# Mutating a nanobody against a tick protein

The target is a putative secreted protein from Ixodidae.

Target sequence: MRRQRLSLHLLLLNFLTEHLDGEVQKCKELLPDLSGKKDKVAAVGLRYGLRCAREVDPDISIPDIRERRCKTNDPQDFPRKFYQCWNRLLDTDELLTRVGFSGEELESFRAAAKCVNNVIEKTFDEQ

Starting nanobody, numbered sequentially along the chain: QVQLQESGGGLVQAGGSLRLSCAASGSLSSGTVLDWDRQAPGKQRELVATIYDVEFIIYADSVKGRFTISRDNAKNTVYLQMNSLKPEDTAVYYCNADVYGAGPGFVDYWGQGTQVTVSS

Here is the predicted structure of the unmutated complex.
């Protein structure tokens, strides 16, 4: 419970960076400066994380999202589908603008998300 | 279809308190994410608070420690308790629900807004 609450506080742009190997860590360099913006990031992450997870598994719980987003052998292909959904939402939805990110920051998020998606796709193609 | 109706706005002196309510016409599932946003004249709408459940609550930095979001599932209502109000909190406050189960395209429902005016 307490550990989940701390993780959930930073849940969803940490989705882009936390649990894949060093190739994904390089994608963090494309993110905008997030100093002082953790709550905006968390708000986006909650909405997009839930939307994208429930596209794969409508009954998924938040603890399961955290576990499955990095599970390359997931039987429902969760990591790949999850990050593809994130890329789609960043291209089409206005939530980042609504929470106060600029258009330039939005382009940086898109670049970082595309970077992560490419790493994920390469990982799955090598299977 | 869900309709959201805000209430509880008004005029208050700086340092005072208000409690906003947002009542939903339909049942809100436990998977629904609820927000309070606000929009001051000439400014963009900004997120104030988000609630999914008692353990997943997020506040804008400008209101943290002063505002509290909560939900009462039995009444299909979300609340915003606003304490230590400042003139810069003056805005129209909007309730928003991101309804789970509407398929791949989640549907955002918005209320009509309630005016909060904080005089100095």
């Amino acid at each position: 419970m307490r550990r989940q609450r701390l993780s959930l506080h930073l849940l969803l742009l940490n989705f882009l960076t936390e649990h894949l190997d060093g190739e994904v860590q390089k994608c963090k360099e494309l993110l905008p400066d997030l100093s002082g913006k953790k709550d905006k990031v968390a708000a986006v992450g909650l909405r997009y994380g839930l939307r994208c997870a429930r596209e794969v598994d409508p009954d998924i719980s938040i603890p399961d999202i955290r576990e499955r987003r990095c599970k390359t052998n997931d039987p429902q292909d969760f990591p790949r589908k999850f990050y593809q959904c994130w890329n789609r939402l960043l291209d089409t939805d206005e939530l980042l603008t609504r929470v106060g990110f600029s258009g330039e920051e939005l382009e940086s998020f898109r670049a970082a998300a595309k970077c992560v998606n490419n790493v994920i796709e390469k990982t799955f193609d090598e299977q | 279809q869900v309709q959201l109706q805000e209430s509880g706005g008004g005029l208050v002196q700086a340092g005072g308190s208000l409690r906003l309510s947002c009542a939903a016409s339909g049942s809100l599932s436990s998977g629904t994410v609820l927000d309070w946003d606000r929009q001051a004249p000439g400014k963009q709408r900004e997120l104030v608070a988000t609630i999914y459940d008692v353990e997943f609550i997020i506040y804008a930095d400008s209101v943290k420690g002063r505002f509290t979001i909560s939900r009462d599932n039995a009444k299909n209502t979300v609340y915003l308790q606003m304490n230590s109000l400042k003139p810069e909190d003056t805005a129209v406050y909007y309730c928003n629900a991101d309804v789970y189960g509407a398929g791949p395209g989640f549907v955002d429902y918005w209320g009509q807004g309630t005016q909060v005016t904080v005089s100095s």

All structures and effects on binding here are a prediction model's presumably reasonable guesses, and none was measured.

1. Y52R+F56N greatly reduced predicted binding. Both CDR2 rings had rested on the target's L46 and I62, with Y52 also reaching L50. The mutant could not be placed reliably, perhaps because charged and polar replacements suit that hydrophobic patch poorly.

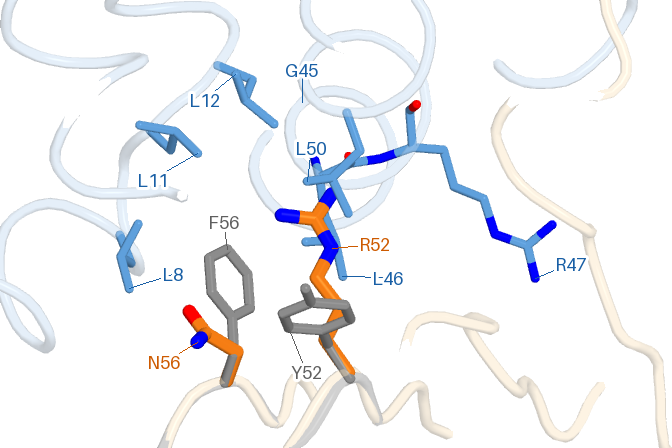
Y52R+F56N overlaid on the parent's pose near target L46, R47 and L50, with old side chains gray, new ones orange and target residues blue. These views use one predicted model apiece and draw its polar contacts as dashes; only those that persist from model to model count as bonds in the text.

2. T50N+F106L brought a large predicted loss. T50 had only grazed the target's A43 and L46, while F106 in CDR3 lay against its R51 and R54. Leucine lacks a flat face to offer arginines, but with two mutations and an uncertain pose, the cause stayed open.

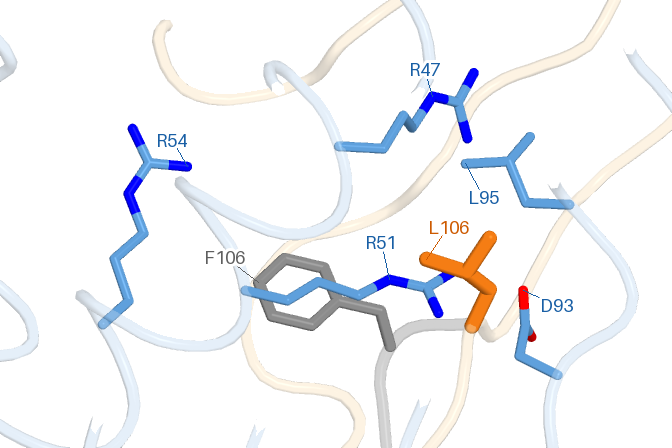
F106L overlaid on the parent's pose near target R47, R51 and R54.

3. L34A+Y52F was predicted to impair binding and gave no dependable pose. Position 52 kept its ring and lost only a hydroxyl. L34 had hardly met target R47, so any cost of shrinking it may have come from the nanobody's own packing.

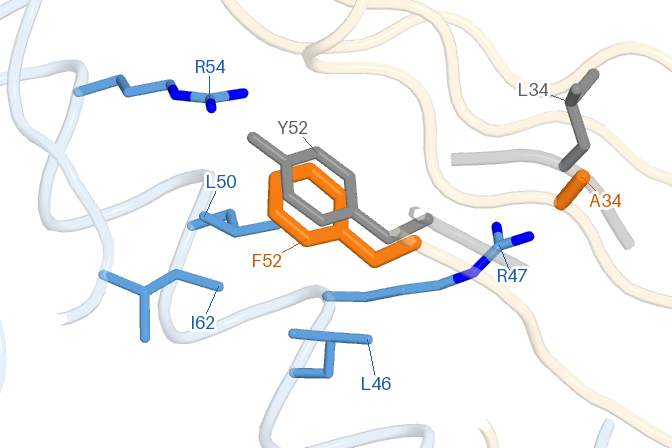
L34A+Y52F beside target L46, R47, L50, R54 and I62.

4. With G31F+L34G, the modelled interaction got weaker. The backbone of G31 in CDR1 had hydrogen-bonded to target R54. Adding a bulky ring there while removing the side chain at 34 may have distorted the loop, though the pose was too uncertain to tell.

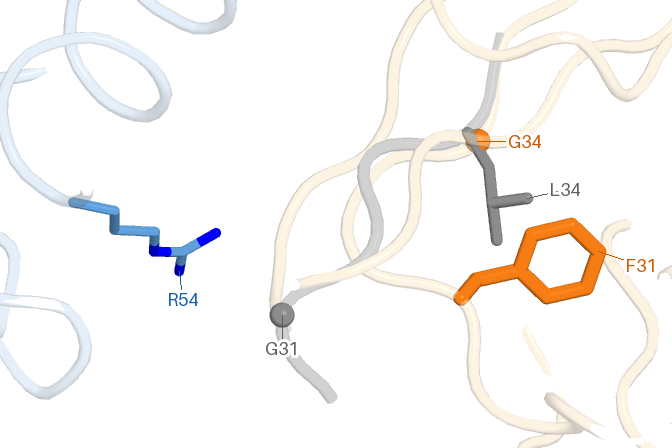
G31F+L34G overlaid on the parent's pose near target R54.

5. V33I+F56H improved predicted binding, and this mutant became the parent. V33 had touched the target's L46 and R47, whereas the longer isoleucine met R47 and L50. Histidine kept a ring against target L46 and I62. A closer fit along the helix is plausible, but either mutation could be responsible.

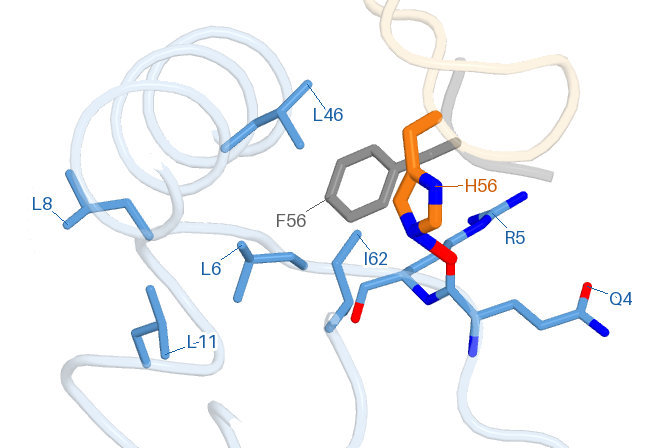
F56H beside target L8, L46 and I62.

6. T50K+H56F was far inferior by the score, with no trustworthy pose. H56F merely restored a ring that had already sat on target L46 and I62, so suspicion falls on lysine. It put a long, positive side chain where T50 had skimmed the target's L46 and positive R47.

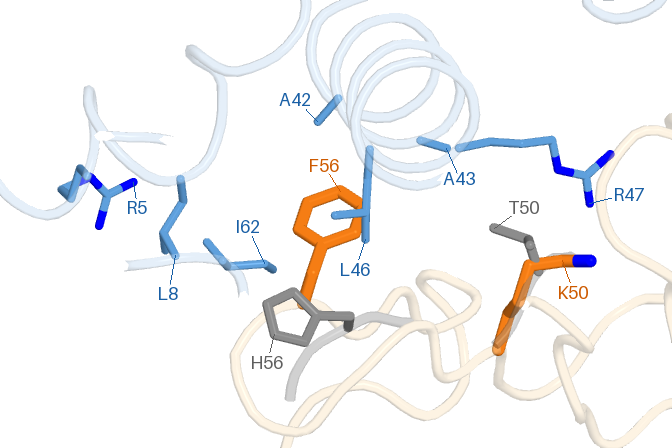
T50K+H56F near target A43, L46, R47 and I62.

7. I33E+N96Q sharply reduced predicted binding. I33 had leaned on target R47 and L50, and N96 had hydrogen-bonded to that same arginine. No clear pose emerged. Glutamate may have been too polar beside the leucine, or glutamine too long for the hydrogen bond.

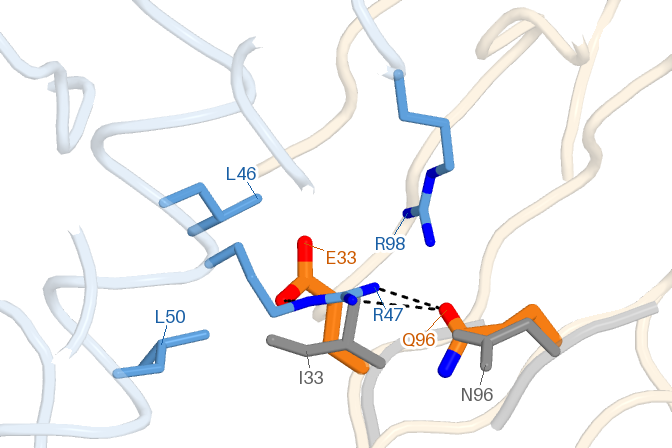
I33E+N96Q near target L46, R47, L50 and R98.

8. G31D+Y52M produced a predicted gain and was carried forward. D31 formed a salt bridge with target R54 in place of glycine's backbone hydrogen bond. Y52 had contacted target L46, L50, R54 and I62, hydrogen-bonding to the arginine, while methionine only brushed L50 and I62. The binder's I33 also picked up target L46. The new charge pair may have outweighed the lost ring contacts, but neither mutation was tried alone.

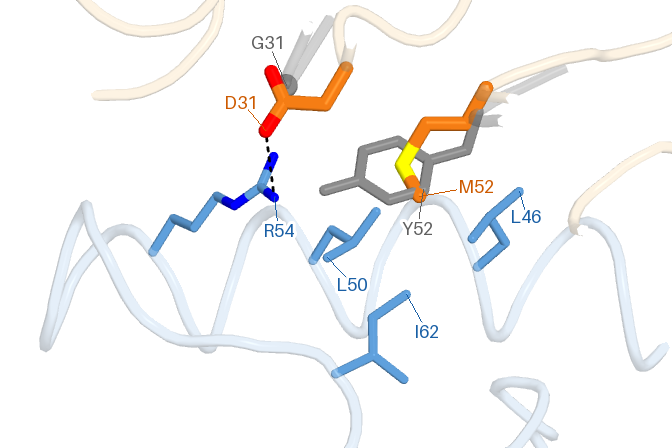
G31D+Y52M beside target L46, L50, R54 and I62.

9. P104R+D108E strengthened the modelled interaction, giving a new parent. D108 in CDR3 had formed salt bridges with target R47 and R51. The longer glutamate paired with R47 and R98, though it remained near the target's like-charged D93. Position 104 made no lasting target contact before or after, so the shifted bridge is the visible, but unproven, explanation.

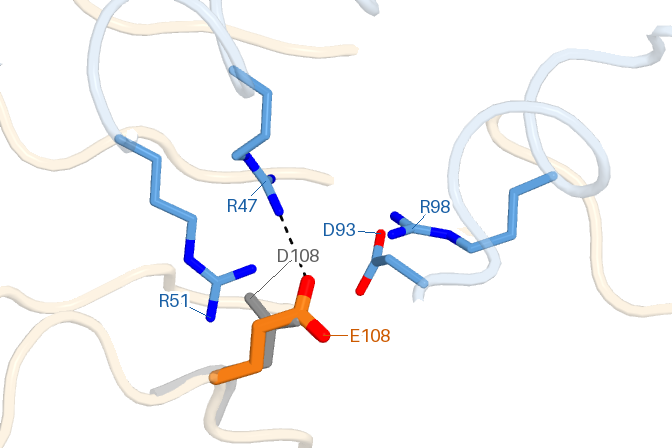
D108E among target R47, R51, D93 and R98.

10. D31T+I33V left predicted binding essentially unchanged, and the parent stayed. Threonine replaced the salt bridge to target R54 with hydrogen bonds, while valine kept target R47 but lost L46 and L50. New contacts from the binder's H56 and F106 to target I62 and E55, respectively, may have compensated.

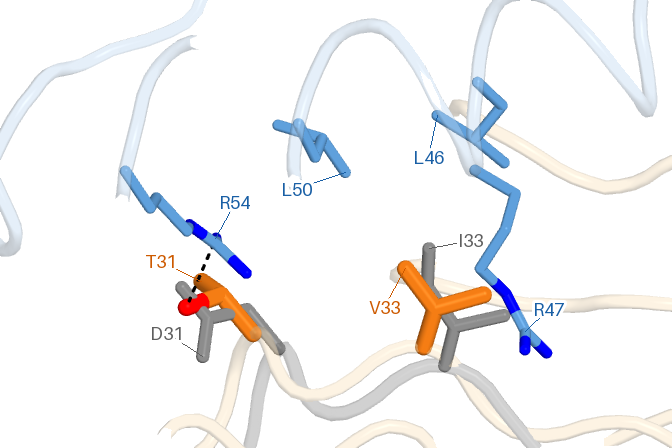
D31T+I33V beside target L46, R47, L50 and R54.

11. D31Q+D98Q led to a predicted loss. The glutamines still hydrogen-bonded to target R54 and R47, but the salt bridges from these positions to R54, R47 and R51 were gone. The binder's N96 also lost its hydrogen bond to R47, and nearby packing shifted. Since a neutral residue at 31 had been tolerated in mutant 10, the charge at 98 probably mattered more.

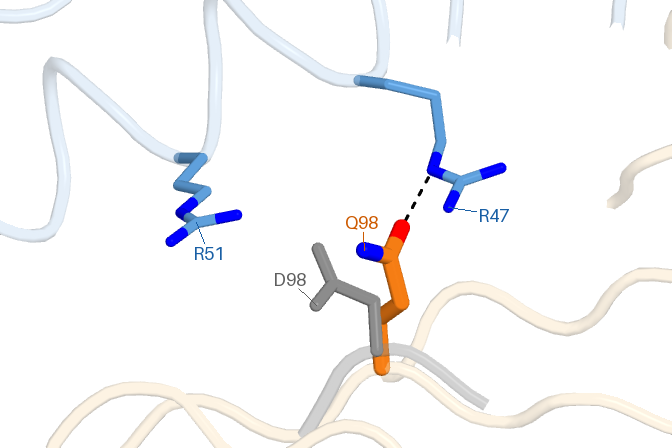
D98Q next to target R47 and R51.

12. D31R+D98R was predicted to impair binding severely and yielded no reliable pose. Both acids became positive residues where they had faced the target's R54, R47 and R51. Repulsion would explain why reversing these charges cost more than neutralizing them.

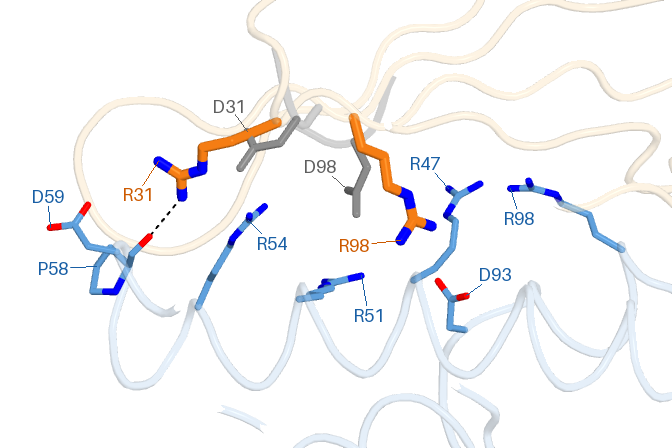
D31R+D98R near target R47, R51 and R54.

13. After I33V+Y100F, predicted binding was about the same, so neither mutation was kept. Valine held on to target L46 but lost R47 and L50. F100 retained tyrosine's contact with target P58 and added R54, and the binder's M52 settled against L46. These small changes may have cancelled out.

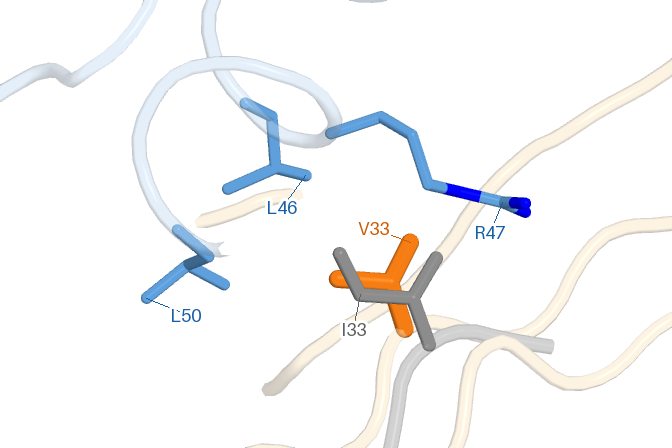
I33V beside target L46, R47 and L50.

14. D31Y+D35Y made the modelled interaction much weaker and left the pose unresolved. D31 had paired with target R54, and D35 with target R47 and R98. Tyrosines cannot form those salt bridges, and their bulk may also have crowded the interface.

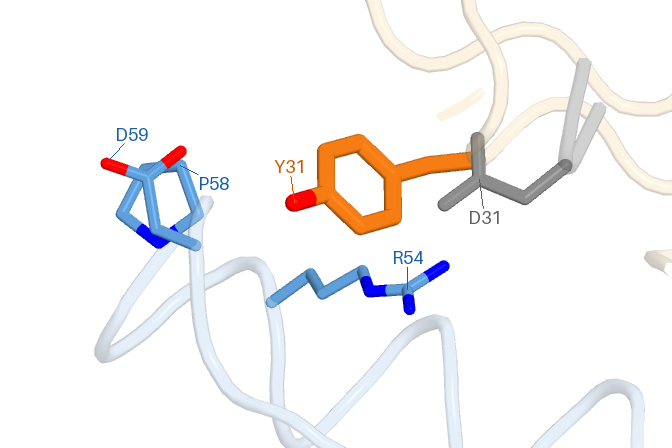
D31Y near target R54, P58 and D59.

15. I33L+V107Y was level with the parent by the score and was not adopted. Leucine touched target L46 and R47 but not L50, while the binder's D98 gained packing against target R51. Position 107 made no persistent target contact with either side chain, which may explain its tolerance.

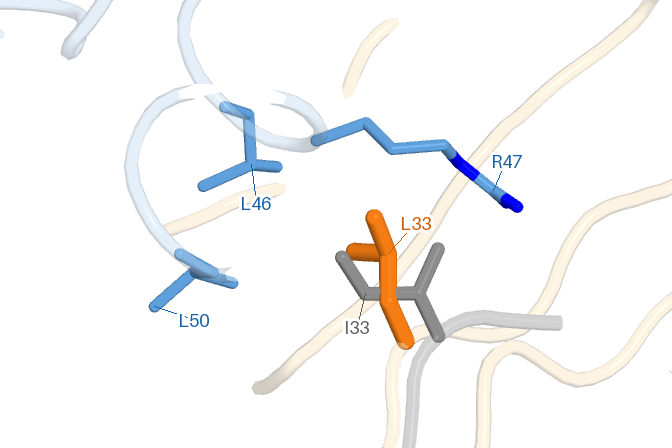
I33L beside target L46, R47 and L50.

16. S29A+H56N gave no clear predicted gain or loss, and the parent was retained. Neither residue at 29 engaged the target steadily. N56 stayed against target L46 and hydrogen-bonded to the backbone of target L6, while M52 gained target L46 and I62. The contacts do not explain why these additions brought no benefit.

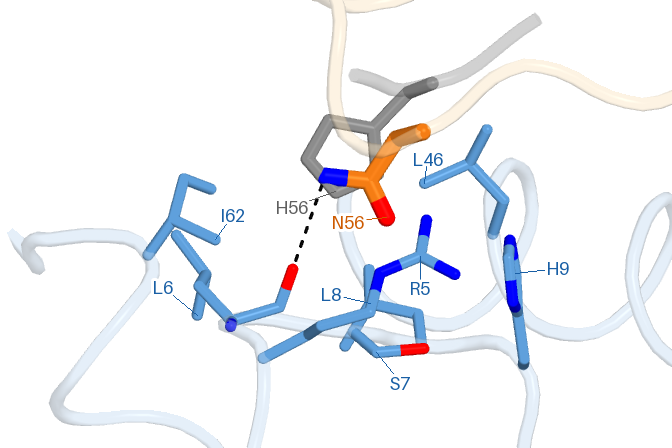
H56N near target L6, L46 and I62.

17. Y100F+A102R was predicted to improve binding and was kept. F100 lay against target R54 as well as P58, which tyrosine had already touched. A102 had lacked a steady partner, but arginine reached the target's loop residue D59 to form a salt bridge. Y100F had brought no gain in mutant 13, which points toward A102R, although I33V clouds that comparison.

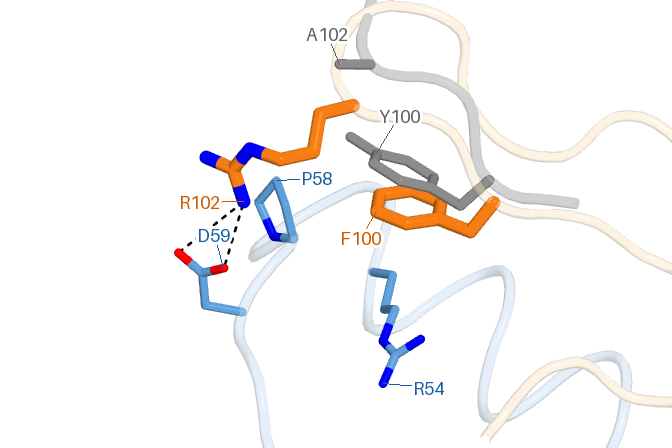
Y100F+A102R beside target R54, P58 and D59.

Mutant 17 was the best design overall, far superior to the start by the score and with a confidently predicted interface. It carried G31D+V33I+Y52M+F56H+Y100F+A102R+P104R+D108E.

Final sequence: QVQLQESGGGLVQAGGSLRLSCAASGSLSSDTILDWDRQAPGKQRELVATIMDVEHIIYADSVKGRFTISRDNAKNTVYLQMNSLKPEDTAVYYCNADVFGRGRGFVEYWGQGTQVTVSS

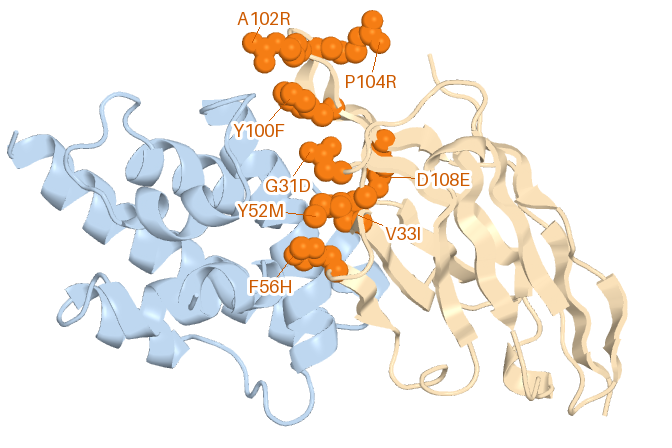
The final complex, with the target pale blue, the binder pale orange and side chains that differ from the start as orange spheres.

Above all, the predictions favor acids facing this target's arginines. Binder D35 and E108 paired with target R47 and R98, binder D98 with target R47 and R51, and framework D37 with target R98, while N96 added a hydrogen bond to target R47. Position 31 met target R54 with aspartate, though threonine was tolerated. Positive residues fitted where they had an acidic partner, as R102 did with target D59 and K64 with target D39.

The predictions also favor uncharged packing around those charges. Against the target's L46, L50 and I62, that meant isoleucine, valine or leucine at binder position 33, methionine or tyrosine at 52, and a ring or asparagine at 56. Aromatic residues at 100 and 106 covered target R51, R54 and P58.

The changes to avoid, all inferred from paired mutations, are positive charges at binder positions 31, 50, 52 and 98, loss of the acids at 35 and 98, and large rings at 31. Glutamate at 33, a trimmed L34 and removal of the ring at 106 also accompanied predicted losses.